# Mutating a minibinder against an Aha1-like domain

The target was the Activator of Hsp90 ATPase homologue 1/2-like C-terminal domain-containing protein from Actinomycetota.

Target sequence: MDVTQPIRAKVTVPTDPERAFELFTNKMGTWWPVESYSRAVSEFEHEDVEVAELVFQARMGGSILERMTDGRVLPWAEVIAWQPPQRVVLSWRPHSLPEPPTELEVTFAARAGATSVELEHRGWERLSDEFRANLHEIYARGWPFTLRCFAEAGRDVASS

Starting binder: EEEREELRRRKRRLYEFFRIRMIFALRFFDDEEVEELRRLYRRLSGGSDDFNFFNFDGFDDDDFEELYDLFQRLYRRKKQ

Predicted complex (target, then binder):
């Protein structure tokens, strides 16, 4: 795969778009696999810290924030388009690398008693040659795993 | 046999995310520490001196164990 091409991933959840959107955004902390994907695990592995809380400030200009057990609060992303319950776009930079942010678009489309949730991660051409291929590979593998966690949470919500 | 399979699954999950850890390790470690990692990478990869330091194609579980052990030793040394 060309490492400048957008990464796309898709799941279907058996909820309406309003619930799916709320689960993905405001309730992200209930399903995101922080033990696999977080700044504590990747950037601060050498320290004795864990993720204490993941907060999605569900509004235009809001941030996704990782609070660690030592009190540090570190950003992952900022909301740059906010169209609930159909669409959110994030300026995505969950690290301290000297690289510009990428873009993560998530859309929620109603389908006969369910919601199709599609993710597109783009802007790879903005990154330096030093980091582009490795970050692209990380997310190409990581988004399917992460969306499975989301879909599992979506099924749990539907059965409540 | 189930315990052996579970250990392999845990190791695979750990190694799938090793690439992102290397990104941050290279920013954290000094030149001598990076050179230790580079020498080990060259040995395990059959002589590669590729700047794509994170290409782990062909590495087996023992190779990743060696990388992880060096990684942890360097972290411990640096904290002192």
């Amino acid at each position: 795969m060309d490492v400048t091409q957008p990464i796309r991933a898709k799941v279907t959840v058996p909820t309406d778009p309003e619930r799916a959107f709320e689960l993905f955004t405001n309730k992200m902390g209930t399903w995101w696999p922080v033990e696999s994907y977080s700044r504590a695990v990747s950037e601060f592995e050498h320290e004795d810290v864990e993720v204490a809380e993941l907060v999605f400030q569900a509004r235009m200009g809001g941030s996704i924030l990782e609070r660690m057990t030592d009190g540090r609060v570190l950003p992952w992303a900022e909301v740059i388009a906010w169209q609930p319950p159909q669409r959110v776009v994030l300026s995505w930079r969950p690290h301290s690398l000297p690289e510009p942010p990428t873009e993560l678009e998530v859309t929620f489309a109603a389908r006969a008693g369910a919601t199709s949730v599609e993710l597109e991660h783009r802007g790879w051409e903005r990154l330096s040659d030093e980091f582009r291929a490795n970050l692209h590979e990380i997310y190409a593998r990581g988004w399917p795993f992460t969306l499975r966690c989301f879909a599992e949470a979506g099924r749990d919500v539907a059965s409540s | 046999e189930e315990e052996r399979e579970e250990l392999r699954r845990r190791k695979r999950r750990l190694y799938e995310f090793f690439r992102i850890r290397m990104i941050f390790a290279l920013r954290f470690f000094d030149d001598e520490e990076v050179e230790e990692l580079r020498r080990l990478y060259r040995r395990l990869s059959g002589g590669s001196d590729d700047f794509n330091f994170f290409n782990f194609d062909g590495f087996d579980d023992d190779d990743f164990e060696e990388l992880y052990d060096l990684f942890q030793r360097l972290y411990r040394r640096k904290k002192q």

All structures and binding outcomes here came from computation, and none was measured.

## Step 1: Phe54Tyr

The binder with Phe54Tyr was a weaker predicted hit than the parent sequence, here the starting design. The mutation added a hydroxyl to an aromatic ring in the binder's loop. Neither version could be placed reliably on the target, so no contact explained the drop.

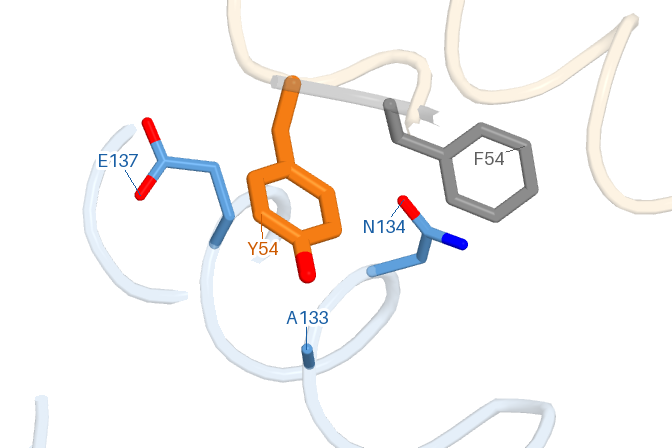
Phe54Tyr near target Ala133, Asn134 and Glu137, with the old binder overlaid on the new pose (old side chain gray, new one orange, target residues blue). The close-ups each come from a single predicted structure, whose polar contacts are dashed; the description keeps to bonds found in a majority of the models.

## Step 2: Arg12Asp

Benchmarked against the parent sequence, Arg12Asp ranked lower for predicted binding. It reversed a charge in the binder's first helix, and the placement stayed uncertain.

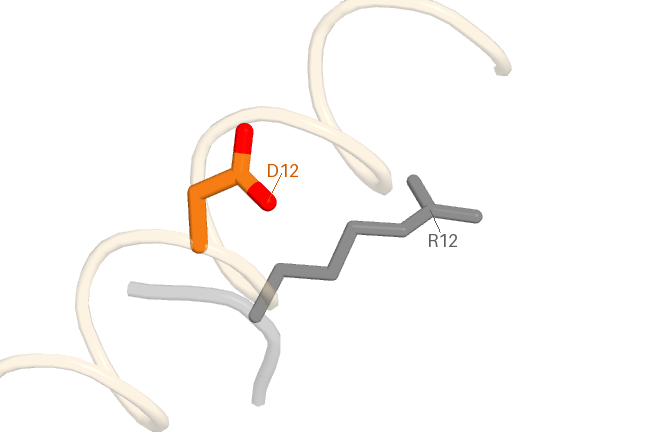
Arg12Asp, with no target residue close enough to draw.

## Step 3: Phe53His

Predicted affinity for Phe53His was compromised. Histidine gave the binder's loop a smaller ring capable of hydrogen bonding, but no defined interface emerged.

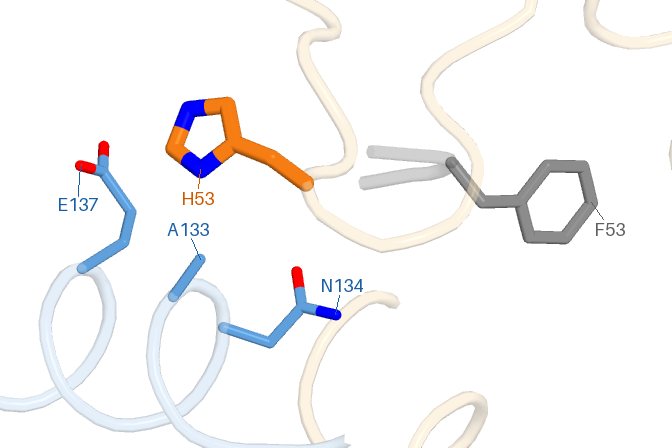
Phe53His near target Ala133, Asn134 and Glu137, with the old binder overlaid on the new pose.

## Step 4: Glu16Lys/Phe17Met/Arg27Glu

Following Glu16Lys/Phe17Met/Arg27Glu, the complex showed impaired binding in the model. The first helix had two charges reversed and a ring replaced by a flexible chain. The pose remained unresolved, and no single mutation could be blamed.

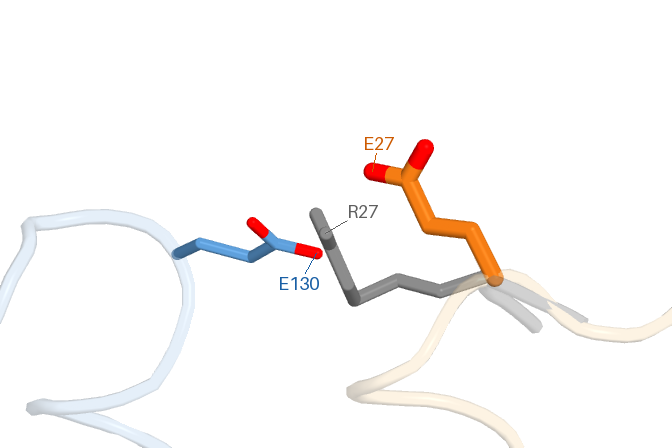
Arg27Glu near target Glu130, with the old binder overlaid on the new pose.

## Step 5: Glu16Lys/Ile23Asp/Phe24Leu

With Glu16Lys/Ile23Asp/Phe24Leu, predicted binding worsened. Besides reversing a charge, this set made one hydrophobic position in the first helix acidic and shrank its neighbor. Again there were no trustworthy contacts to interpret.

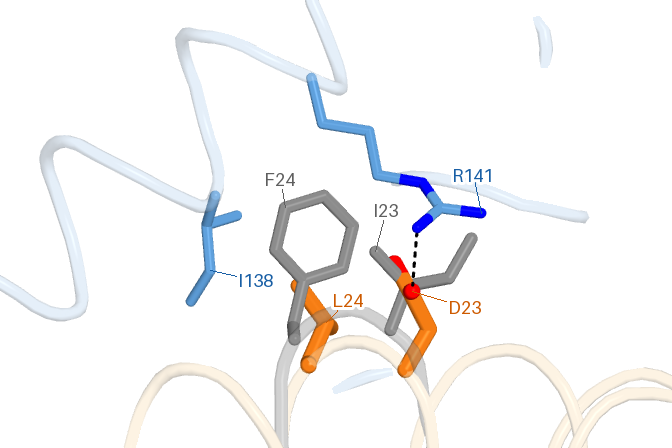
Ile23Asp and Phe24Leu with target Ile138 and Arg141, the old binder overlaid on the new pose.

## Step 6: Arg19His

The Arg19His binder was a weaker computed hit than the parent sequence. A long, positive side chain in the first helix became a short polar ring, and the binder still found no settled position.

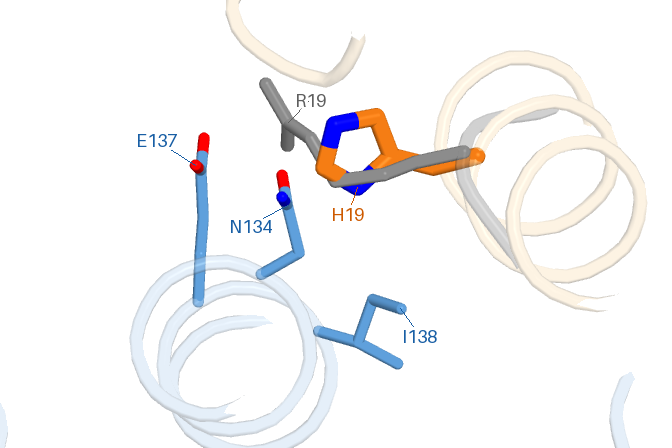
Arg19His near target Asn134, Glu137 and Ile138.

## Step 7: Phe17Tyr/Phe24Met/Lys79Phe

Against the parent sequence, Phe17Tyr/Phe24Met/Lys79Phe ranked lower for predicted binding. It altered two aromatics in the first helix and added one at the end of the third, without yielding a dependable pose. The starting design therefore remained the parent sequence.

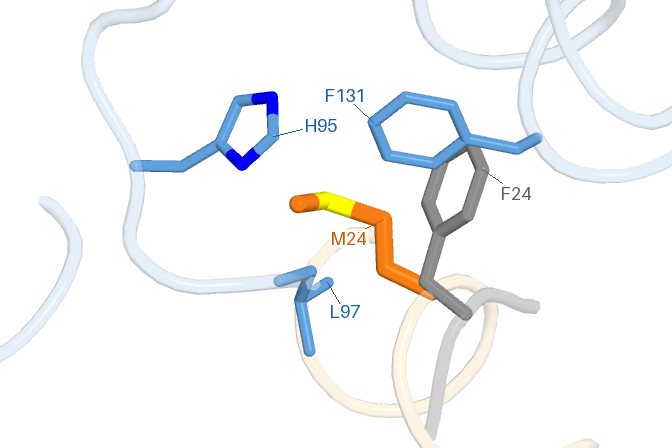
Phe24Met near target His95, Leu97 and Phe131, with the old binder overlaid on the new pose.

## Step 8: Lys11Met/Ile23Leu/Phe53His

Predicted affinity for Lys11Met/Ile23Leu/Phe53His improved, and all three mutations were carried forward. The binder now had a defined pose. Its Leu23 nestled against target Phe131, Asn134 and Leu135, a largely nonpolar patch suited to leucine. Its His53 rested on target Ala133 and hydrogen-bonded to Glu137, while Met11 made no lasting contact.

Phe53His alone had done worse in step 3, so any benefit from it apparently depended on its companions. The credit belonged to the set.

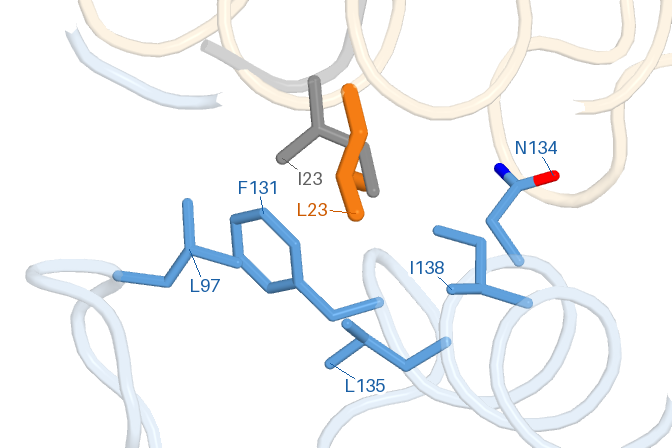
Ile23Leu among target Leu97, Phe131, Asn134, Leu135 and Ile138.

## Step 9: Phe54Thr

Following Phe54Thr, modelled binding was severely impaired. Binder Phe54 had leaned on target Asn134 and hydrogen-bonded to it through the backbone, but with threonine the whole pose became uncertain. Threonine has the same backbone groups, so the large ring probably helped hold the loop in position.

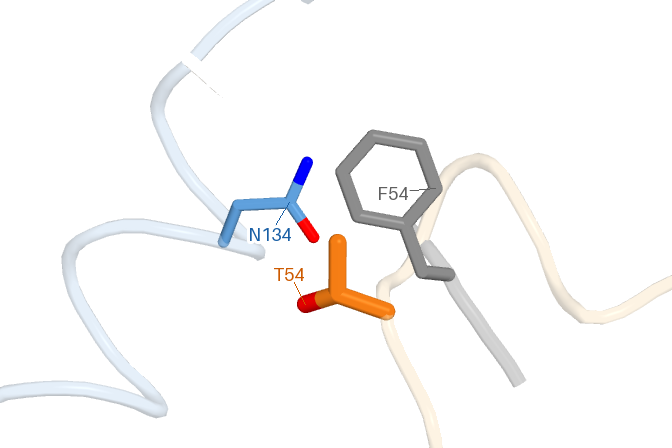
Phe54Thr beside target Asn134.

## Step 10: Phe24Lys

With Phe24Lys, predicted binding worsened sharply. Binder Phe24 had lain against target Ser42, Glu43, His95 and Leu97, and lysine left no reliable pose. Although Glu43 might have seemed to invite a positive charge, the site appeared to favor a broad nonpolar ring.

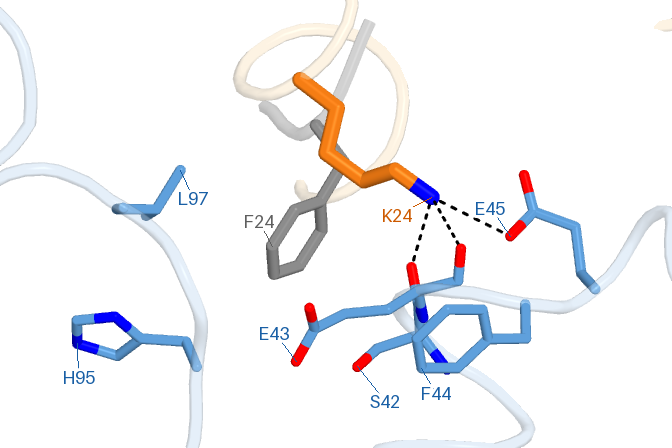
Phe24Lys with target Ser42, Glu43, Phe44, Glu45, His95 and Leu97.

## Step 11: Arg19Leu

The binder with Arg19Leu was a much stronger predicted hit and became the parent sequence. Binder Arg19 had touched target Asn134, Glu137 and Ile138, with a hydrogen bond to Asn134 and a salt bridge to Glu137. Leucine gave up both polar bonds but kept all three neighbors, and binder Tyr15 gained contact with target Arg141.

A likely explanation was that leucine covered Ile138 without the cost of stripping water from a charged group. The polar histidine of step 6 had not helped either, though that was in a binder with no settled pose.

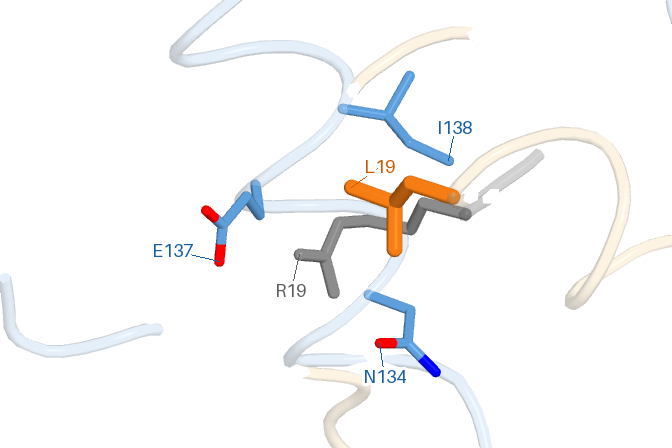
Arg19Leu against target Asn134, Glu137 and Ile138.

## Step 12: Arg38Lys

Compared with the parent sequence, Arg38Lys ranked higher for predicted binding and was kept. The swap preserved a positive charge in the binder's second helix. Neither residue consistently touched the target, so the contacts did not explain the gain.

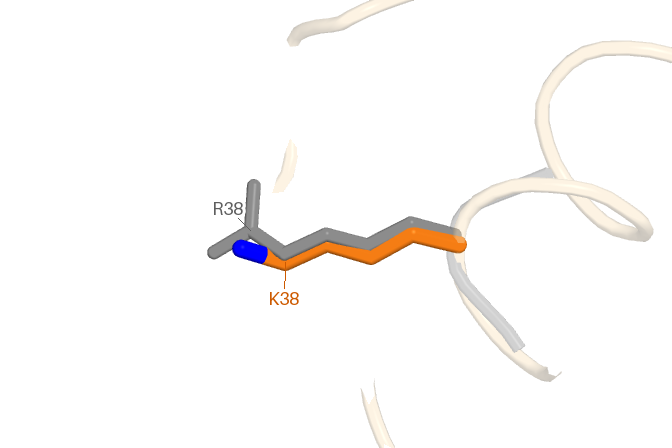
Arg38Lys, with no target residue within drawing range.

## Step 13: Phe54Tyr

Expected affinity for Phe54Tyr, now in the updated parent sequence, was compromised. Tyrosine retained both the packing and the backbone hydrogen bond with target Asn134, but binder Phe51 lost its own backbone bond to that residue. The hydroxyl may have nudged the loop out of place. Together with steps 1 and 9, this suggested a preference for phenylalanine itself.

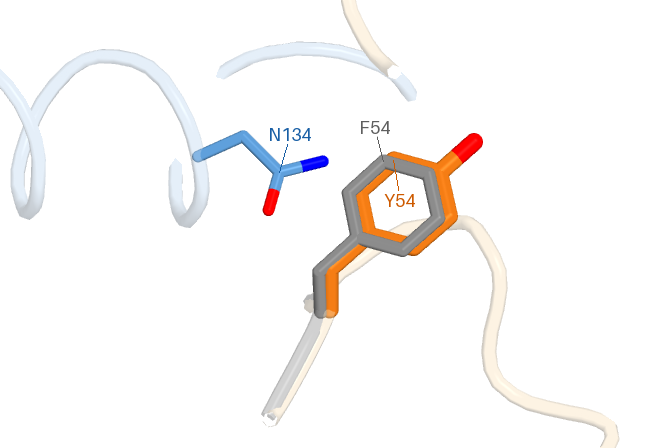
Phe54Tyr next to target Asn134.

## Step 14: Ile20Leu

Following Ile20Leu, the complex showed weaker computed binding. Binder Ile20 had reached target Tyr37, Ser42 and Ile138, whereas leucine missed Tyr37. Binder Leu19 also lost contact with target Asn134, Arg21 lost its hydrogen bond to the target's Val41 backbone, and Phe51 lost its backbone bond to Asn134. Moving the side chain's branch point seemed enough to shift how the helix sat.

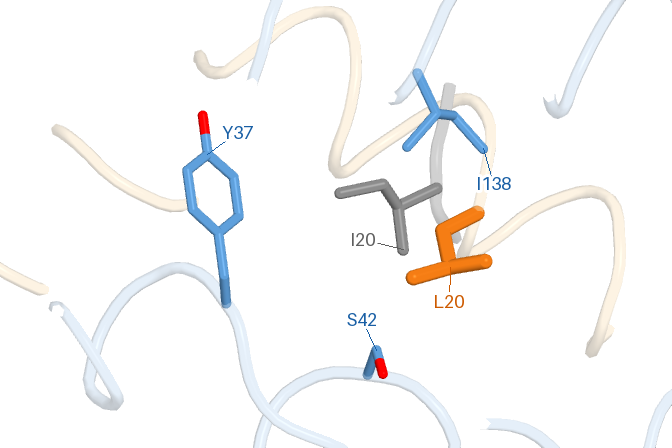
Ile20Leu among target Tyr37, Ser42 and Ile138.

## Step 15: Phe17Val

With Phe17Val, predicted binding held about level, and the parent sequence was retained. Binder Phe17 had only grazed target Glu45, while valine settled against Tyr37. Binder Glu16 gained packing with target Tyr37 and Ile138, and binder Asp57 formed a salt bridge with Arg141. Meanwhile, binder Ile20 lost its contact with Tyr37 and Phe54 its packing against Asn134. The gains and losses plausibly cancelled.

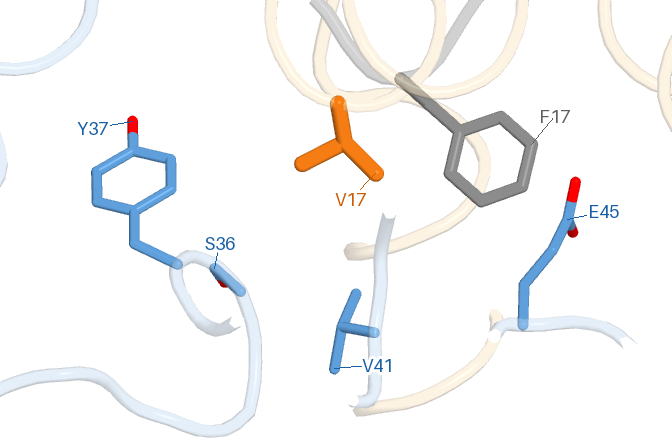
Phe17Val near target Ser36, Tyr37, Val41 and Glu45.

## Step 16: Arg12Asp

The binder with Arg12Asp was a comparable predicted hit to the parent sequence and was not adopted. Binder Arg12 had made no persistent contact, and aspartate merely brushed target Arg141, probably too lightly for the opposite charges to help. The penalty in step 2 did not recur in this background.

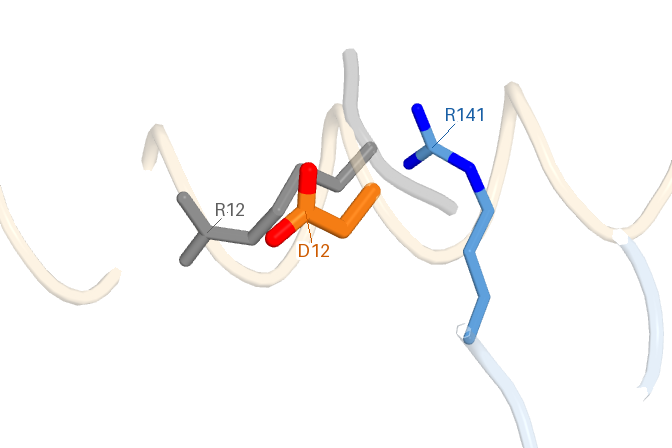
Arg12Asp near target Arg141.

## Step 17: Ile20Met

Benchmarked against the parent sequence, Ile20Met ranked lower for predicted binding. Like leucine, methionine kept target Ser42 and Ile138 but lost Tyr37. A new hydrogen bond from binder Tyr15 to target Glu137 and closer packing of binder Phe17 against Glu45 did not make up the difference. Both replacements lacked isoleucine's branch next to the backbone, suggesting that shape mattered here as well as hydrophobicity.

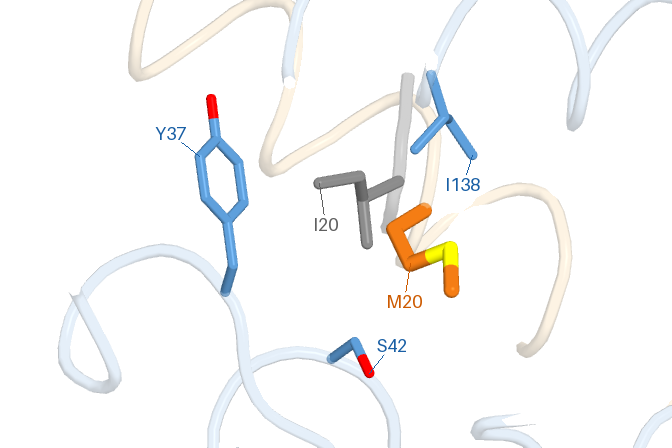
Ile20Met among target Tyr37, Ser42 and Ile138.

## The best design and what the target favored

The best design came from step 12 and carried Lys11Met/Arg19Leu/Ile23Leu/Arg38Lys/Phe53His. Its predicted binding was far better than that of the starting design, and its interface was modelled with confidence.

Final binder: EEEREELRRRMRRLYEFFLIRMLFALRFFDDEEVEELKRLYRRLSGGSDDFNHFNFDGFDDDDFEELYDLFQRLYRRKKQ

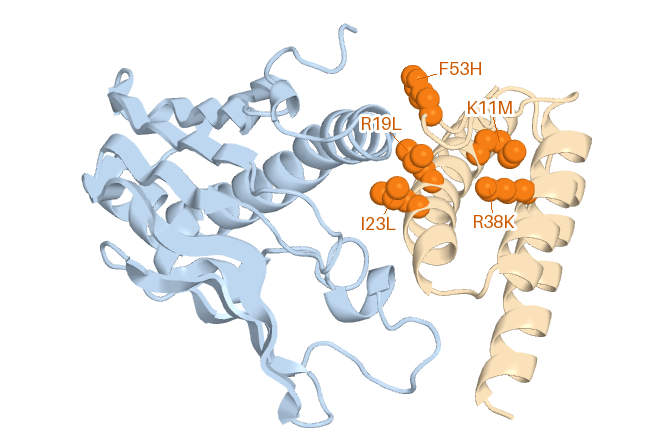
The whole final complex, with the target pale blue, the binder pale orange and side chains that differ from the start as orange spheres.

The predictions favored a hydrophobic face on the binder's first helix. That meant leucine at 19 against target Asn134, Glu137 and Ile138, and isoleucine at 20 against Tyr37, Ser42 and Ile138. It continued with leucine at 23 against target Leu97, Phe131, Asn134 and Leu135, and phenylalanine at 24 against Ser42, Glu43, His95 and Leu97.

Polar contacts flanked this face, with binder Glu16 hydrogen-bonding to target Tyr37 and binder Arg21 pairing with Glu45, though neither was tested alone. The binder's loop held target Asn134 through backbone hydrogen bonds from Phe51, Asn52 and Phe54, while His53 bonded to Glu137. Leu23 and His53 were supported only as part of a set.

The predictions argued against arginine or histidine at binder position 19, leucine or methionine at 20, lysine at 24, and threonine or tyrosine at 54. Positions 12 and 17 each tolerated a substitution once the pose was established. Overall, the modelled target favored well-fitted nonpolar side chains at the center, even at the price of a salt bridge, and a loop that kept its backbone against Asn134.